The target is a bacterial protein containing a tyrosine recombinase domain, and the binder is a nanobody. The site spans several target helices, a short loop and the end of the chain.

Target sequence: MKIAVPLKRRISMGASTKTRILSDQELKLFFESFNLEKKTDWYYYHVFRIQYLTALRISDMMRLTTDQVKTKHFYIIEKKTGKKREVYLCDEAFTLSNNLCKHAEKASFKHILTKKDDSSYRRSIKLYCKKAKINPDRVSTHSFRKTIANKVSILKGTKAASKLLNHSKLSTTELYLDGSQQSIESAIDLVSGGL

Starting nanobody: QVQLVESGGGLVQAGGSLTLSCVASGRTESIFAMGWFRQAPGKEREFVAAINWLNGRTNYADSVKGRFTISRDDAKNTVYLQMNSLKPEETAVYYCAANSRRPRLDSAEEYTYWGQGTQVTVSS

Computed backbone of the complex, before any changes:
């Protein structure tokens, strides 16, 4: 008789294959690798920077309409969970979203992201990691979402990170966060540097 | 591909104020950051202030912090440098600069486009 391994245990056993966070230095190098005079670089800079600033899943970003991003505050229905999610665009994210909006409207698209397949974004992340001399292993679109959530958890607590990620349970947030020694040291540095 | 034109320079007494402007034209959608540098006679060009065009974050040389303010007007593709409490040693040609990459904002080597400069003279 075959005994099924619990899903939680199998997820835990696969932890080494999970999407990793980026360090502060890796984030700096990654975003410094873009040349905004190149149309492809311009596009992916806007996408990945907005994702980092909002913690949205790429699947939900692909559903953002040009009309929605004309305000800084709106609601979406998450594709993965069906949950209603509040989206707030900080000034930088709002500017970047409006730039994508103008770009999309010139091509008569109704969504701010004109590339409609998830694999284009995953490939591009790995290409920009290589350009920035960052190890691309286990880096995906979720890396930005996970990275900003980890920073928020360290600075503002797990409850704030849970709200950012739109999780109904704190335990789900804890599985998503990385408590590595390097992450702890980065948070200590931020606290020690003051405001 | 990007053209920068400074204005607002002139003669001012020590302790006075002056506002410099820099208008960008051409392919301005590719601008990542804009900044101000200055060069006094016989000196190397030095960083004054910079602003990230996309997020508005600013950076200042230590010598001007608290007295100078950099700002932007996106509709006019213009960056401003408000200079208060001016000192005679701040007499220089002030240059506007722009780049299309995310470099160190305080390094002149990282800027691709430069204006022709505007003279600021601070008298005793």
């Amino acid at each position: 008789m075959k005994i099924a391994v619990p899903l939680k245990r199998r997820i835990s056993m696969g932890a080494s294959t999970k999407t990793r966070i980026l360090s502060d230095q890796e984030l700096k190098l990654f975003f410094e690798s873009f040349n905004l005079e190149k149309k492809t670089d311009w596009y992916y800079y806007h996408v990945f920077r907005i994702q980092y600033l909002t913690a949205l899943r790429i699947s939900d970003m692909m559903r953002l309409t040009t009309d929605q991003v004309k305000t800084k505050h709106f609601y979406i229905i998450e594709k993965k969970t069906g949950k209603k999610r509040e989206v707030y665009l900080c000034d930088e994210a709002f500017t970047l979203s409006n730039n994508l909006c103008k770009h999309a409207e010139k091509a008569s698209f109704k969504h701010i992201l004109t590339k409609k397949d998830d694999s284009s974004y995953r490939r591009s992340i790995k290409l920009y990691c290589k350009k920035a001399k960052i190890n691309p292993d286990r880096v995906s679109t979720h890396s930005f979402r996970k990275t900003i959530a980890n920073k928020v958890s360290i600075l503002k607590g797990t409850k704030a990170a849970s709200k950012l990620l739109n999780h109904s349970k704190l335990s789900t947030t804890e599985l998503y966060l990385d408590g590595s020694q390097q992450s702890i040291e980065s948070a200590i540095d931020l606290v020690s540097g003051g405001l | 591909q990007v053209q920068l034109v400074e204005s607002g320079g002139g003669l001012v007494q020590a302790g006075g104020s002056l506002t410099l402007s820099c208008v960008a034209s051409g392919r301005t959608e590719s601008i990542f950051a804009m900044g101000w540098f200055r060069q006094a006679p016989g000196k190397e060009r030095e960083f004054v202030a910079a602003i990230n065009w996309l997020n508005g974050r600013t950076n200042y040389a230590d010598s001007v912090k608290g007295r100078f303010t950099i700002s932007r007007d996106d509709a006019k593709n213009t960056v401003y440098l408000q200079m208060n409490s001016l000192k005679p040693e701040e007499t220089a040609v002030y240059y506007c600069a722009a780049n299309s990459r995310r470099p160190r904002l305080d390094s002149a080597e990282e800027y691709t486009y430069w204006g022709q400069g505007t003279q600021v003279t601070v008298s005793s």

Numbering is sequential along each chain, with no antibody scheme. The site's loop runs from F34 to E37, near helical residues including E32, Y45, E92 and L96. Every structure and outcome here comes from modelling the interface, not from measurement. Each candidate is made from the current lead and compared with it.

Q: Binder S100, in CDR3, hydrogen-bonds to target E37 and pairs backbones with target L36. Would S100R be a step backward for predicted binding?

A: Yes, predicted binding worsens greatly, and the start remains the current lead. The model cannot place this candidate reliably. Arginine might seem to suit a glutamate, but such close backbone pairing probably leaves little room for it.

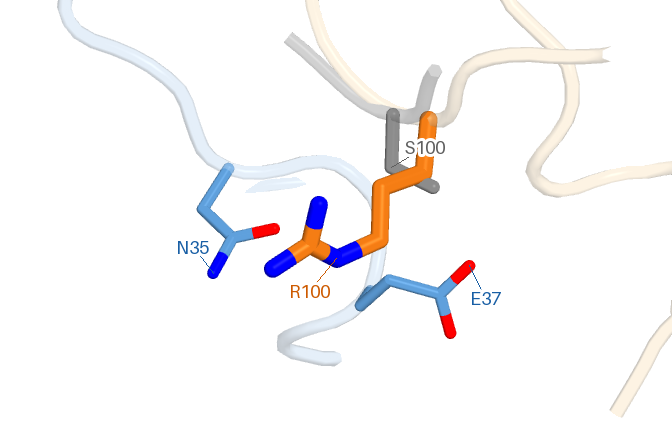
S100R near target N35 and E37, with the old side chain gray, the new one orange and target residues blue. Each close-up shows one of several predicted models, with close polar atoms joined by dashes; a bond that most other predictions lack is treated as absent in the text.

Q: Binder Y113, in CDR3, hydrogen-bonds to target E37, as S100 does. Does S100D with Y113F make a better predicted binder?

A: No, a far poorer one, with no dependable pose, and both edits are dropped. Aspartate would bring negative charge toward target E37, while phenylalanine lacks tyrosine's hydrogen-bonding hydroxyl. Either could hurt.

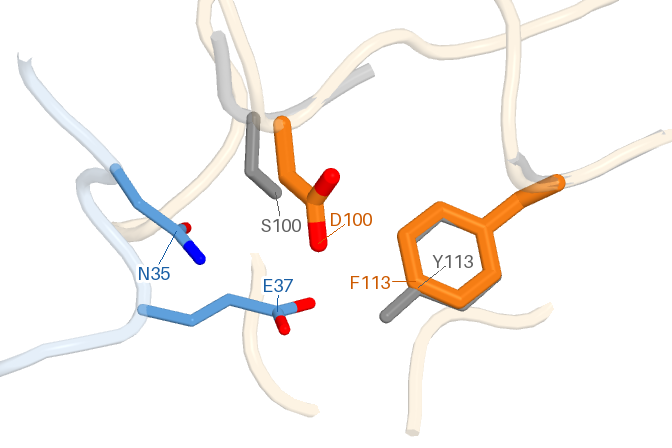
S100D and Y113F laid onto the earlier pose, near target N35 and E37.

Q: In CDR3, binder R102 rests against target F31 and E32, near the like charge of target R49, while binder S107 makes no lasting contact. Is R102Y with S107R a predicted gain or loss?

A: Seemingly a gain, and both edits enter the current lead. Y102 lies against target E32, and R107 has no regular partner. Relief of charge repulsion may help, but neither edit can be credited alone.

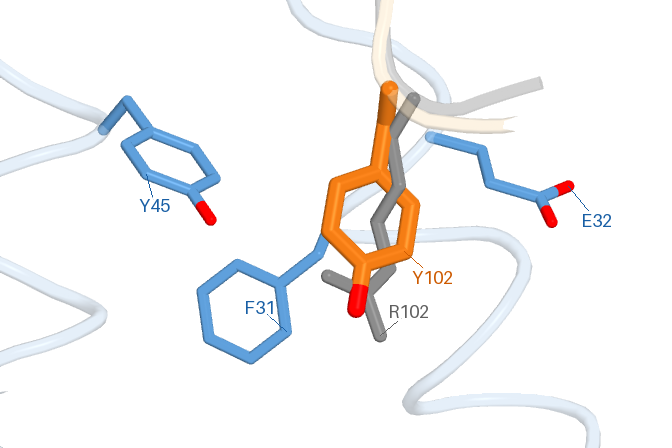
R102Y with target F31, E32 and Y45.

Q: Binder L54, in CDR2, leans on target Y45 and L96. Which word fits the predicted binding of L54F, stronger or weaker?

A: Stronger, so the edit stays. F54 keeps both neighbours and also reaches target L36 and E92. The larger ring probably fills this mostly hydrophobic patch more completely.

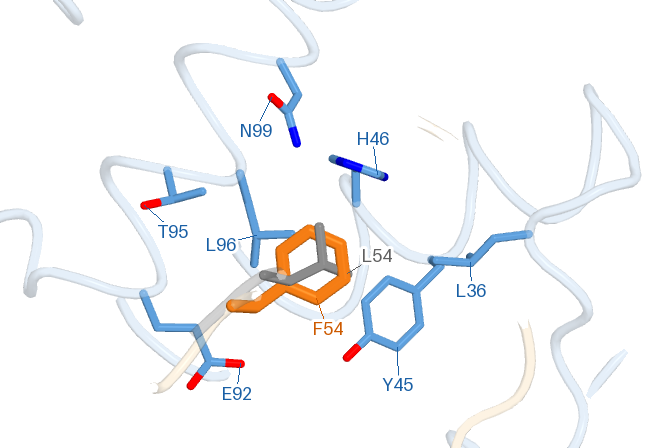
L54F among target L36, Y45, E92 and L96.

Q: Binder S100 still pairs with the backbone of target L36, and both touches and hydrogen-bonds to target E37. Is S100D alone a predicted gain, loss or wash?

A: A large loss, so serine stays. No trustworthy pose emerges, which suggests that aspartate was enough to sink the earlier pair. With both charges faring badly, this position seems to need something small and neutral.

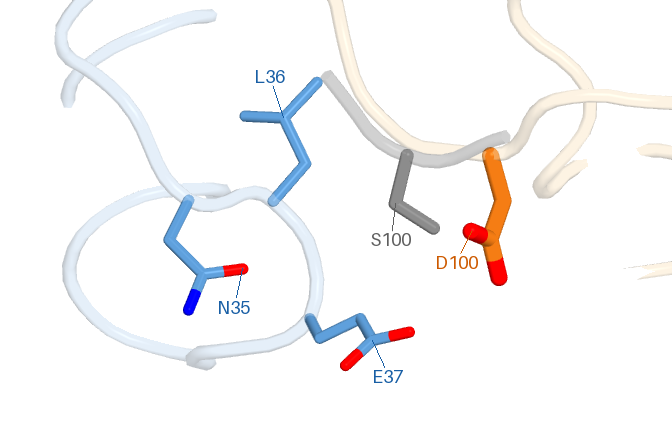
S100D beside target N35, L36 and E37.

Q: In CDR3, binder P103 touches target E32, while binder T112 has no consistent contact. Would P103I with T112S set predicted binding back?

A: No, it is a predicted step forward, and both edits are kept. Neither new residue holds a steady contact. Binder F32 also loses its contact with target Y45, and binder S100 its hydrogen bond to target E37. The contacts do not explain the gain, though removing proline may let the loop settle differently.

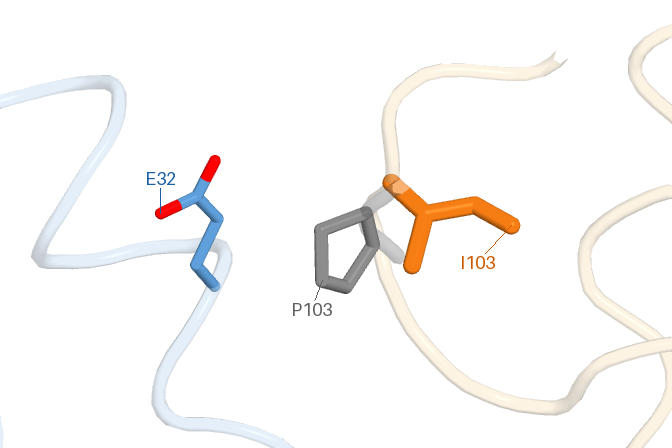
P103I near target E32.

Q: Binder R57, in CDR2, hydrogen-bonds to the backbone of target D189. Is the R57L version a better predicted binder than the current lead?

A: No, it is a poorer one, and arginine stays. L57 makes no stable contact. A shorter side chain without a hydrogen-bond donor probably cannot hold this end of the target.

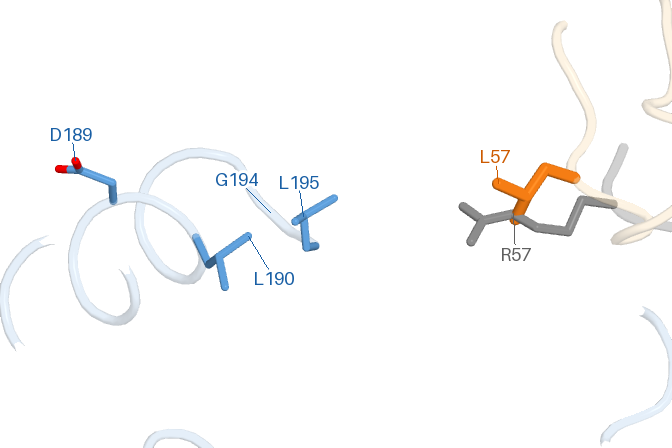
R57L near target D189, L190, G194 and L195.

Q: In CDR3, binder R101 lies against target N35, and binder Y113 touches and hydrogen-bonds to target E37. Would you call R101E with Y113D a predicted gain or loss?

A: Seemingly a heavy loss, and neither edit is kept. The pose becomes too uncertain to read. Two new acids near target E32 and E37 would plausibly be repelled, although their separate effects are unknown.

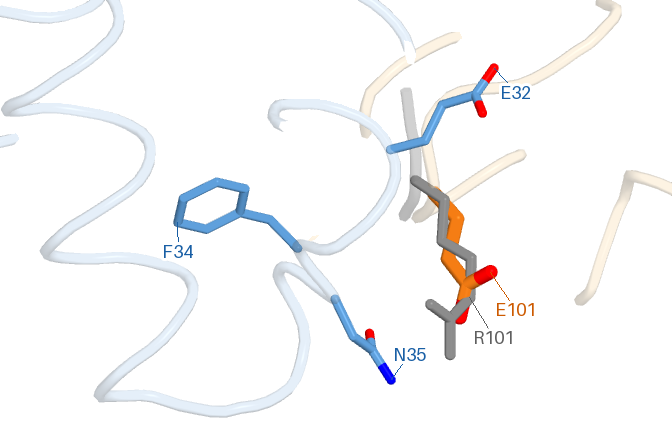
R101E laid onto the earlier pose, near target E32, F34 and N35.

Q: Neither binder R107 nor binder Y111, both in CDR3, keeps a hold on the target. With R107S and Y111V, is predicted binding stronger or weaker?

A: Much weaker in the model, so both are discarded. The new residues make no steady contact either, yet the interface shifts. Binder E29 gains contact with target W42, and binder F32 with target F34 and Y45. Binder S30, R57 and Y102 lose their respective links to target E37, D189 and E32. One or both replaced residues may support the shape of CDR3.

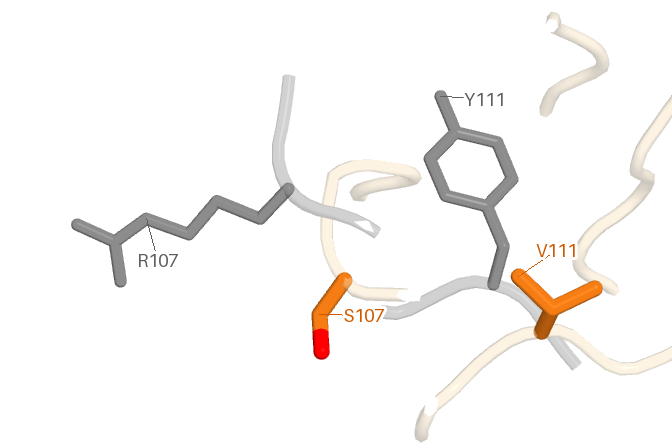
R107S and Y111V, with no target residue close enough to be drawn.

Q: Binder E29, in CDR1, makes a backbone hydrogen bond to target W42. A quick check on E29P: predicted gain, loss or wash?

A: A large loss, and glutamate stays. P29 keeps that hydrogen bond, so the contacts give no explanation. Proline may restrict CDR1 unfavourably.

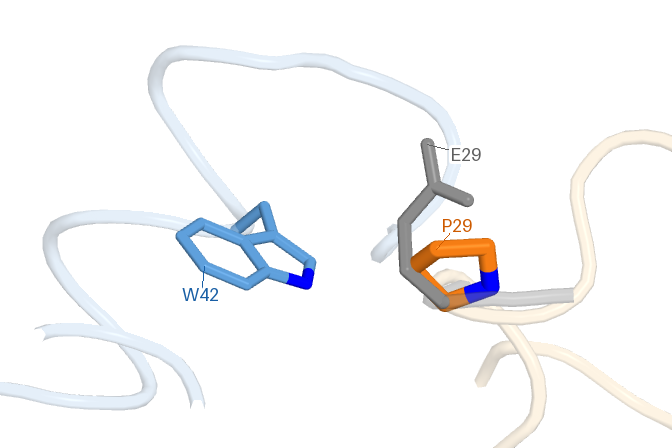
E29P beside target W42.

Q: Binder F32, in CDR1, sits against target L36, and binder R101 against target N35. Would F32I with R101N be a step backward in the prediction?

A: Yes, predicted binding worsens sharply, and the current lead stands. The model finds no convincing pose. Losing the aromatic ring or arginine's reach and charge could loosen the grip on the target loop, but the blame cannot be divided.

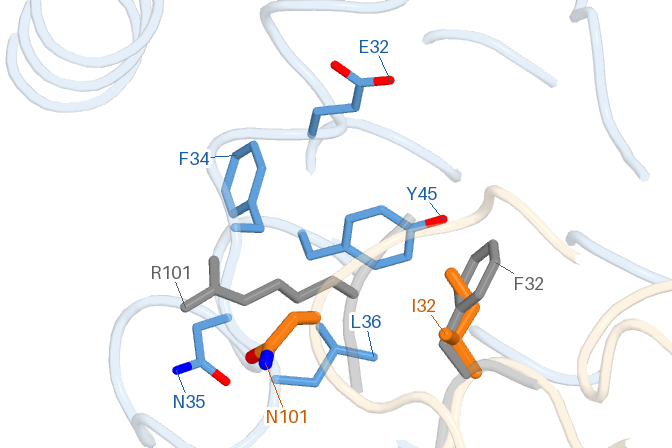
F32I and R101N laid onto the earlier pose, near target F34, N35, L36 and Y45.

Q: Binder Y102 now contacts target F31 and E32. Does Y102R, which restores the starting residue, give a better predicted binder?

A: Yes, it is the better one in the model and becomes the current lead. R102 remains near target R49, but touches target F31, hydrogen-bonds to target Y45 and forms a salt bridge with target E92. These polar links, absent at the start, probably outweigh the repulsion. Intervening edits may have repositioned the loop, or the earlier gain may have come from S107R.

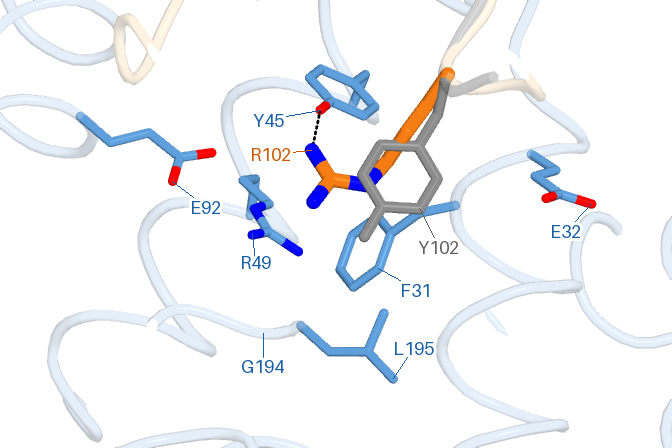
Y102R among target F31, Y45, R49 and E92.

Q: Binder I103 now rests on target E32, and binder S112 only grazes target E37. Is I103P with S112R a gain or a loss for predicted binding?

A: Seemingly a large loss, and neither edit is carried forward. P103 still touches target E32, R112 forms a salt bridge with target E37, and binder F32 regains target Y45. However, binder R102 loses its bonds to target Y45 and E92. Proline may constrain its neighbour, or R112 may pull the loop aside; either way, a new salt bridge need not mean a better interface.

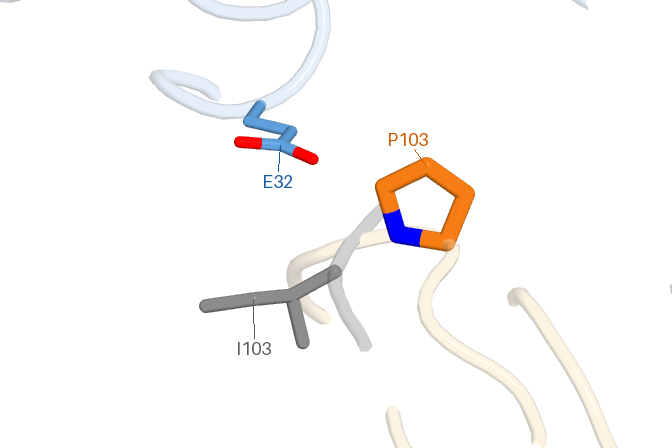
I103P beside target E32.

Q: In CDR3, binder I103 contacts target E32, binder E110 has no regular partner, and binder Y113 touches and hydrogen-bonds to target E37. With I103V, E110Y and Y113R, is predicted binding stronger or weaker?

A: Stronger, and all three join the current lead. V103 keeps the contact with target E32, Y110 makes no lasting contact, and R113 forms a salt bridge with target E37. That bridge and the removal of an acid both plausibly suit this acidic patch, but no edit is isolated.

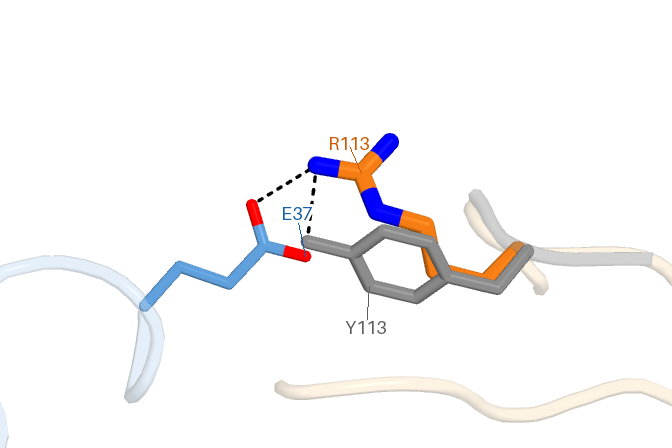
Y113R with target E37.

Q: Binder F54 nestles among target L36, Y45, H46, T95 and L96, with a backbone hydrogen bond to T95. Binder N55 touches target E92 and hydrogen-bonds to the backbone of target S192. Binder R101 touches target N35 and hydrogen-bonds to the backbone of target E32. Are F54N, N55A and R101W together a predicted gain, loss or wash?

A: A large loss, so all three are dropped. N54 keeps target T95 and L96 and adds a hydrogen bond to target N99, but gives up L36, Y45 and H46. A55 still touches target E92, and W101 lies against target F34 and N35, but both lose their hydrogen bonds. Reduced packing and the missing bonds could each contribute.

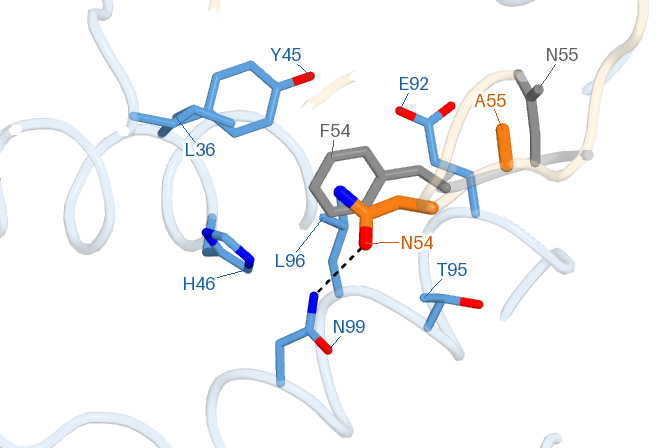
F54N and N55A near target L36, Y45, H46, E92, T95, L96 and N99.

The best design overall carries L54F, P103V, S107R, E110Y, T112S and Y113R. It is predicted to bind far better than the start, with a confidently modelled interface.

Final nanobody: QVQLVESGGGLVQAGGSLTLSCVASGRTESIFAMGWFRQAPGKEREFVAAINWFNGRTNYADSVKGRFTISRDDAKNTVYLQMNSLKPEETAVYYCAANSRRVRLDRAEYYSRWGQGTQVTVSS

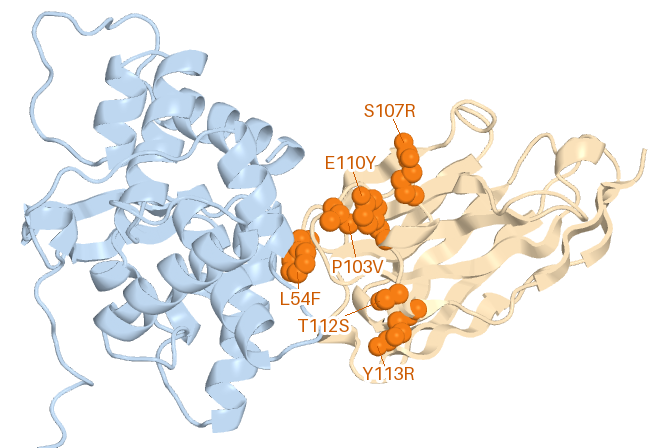
The whole final complex, with the target pale blue, the binder pale orange and side chains that differ from the start as orange spheres.

So what does this target want? At its loop, the predictions favor a small, neutral serine at binder position 100, pairing backbones with target L36. Around target E37 they favor hydrogen-bond donors and well-placed positive charge, supplied by binder R27, S112 and R113. The patch around target L36, Y45 and L96 appears to want an aromatic ring at binder position 54.

Arginine is favored at binder position 57, near the end of the target chain, and at 102 when it can reach target Y45 and E92. The best design also keeps binder N55 and R101 hydrogen-bonded to target backbone and places valine at 103 against target E32, though these choices are never tested alone.

The predictions argue against aspartate or arginine at binder position 100 and proline at 29. Less directly, they caution against proline at 103, new acids facing target E32 and E37, and replacing binder R107 and Y111 together, even though neither steadily touches the target.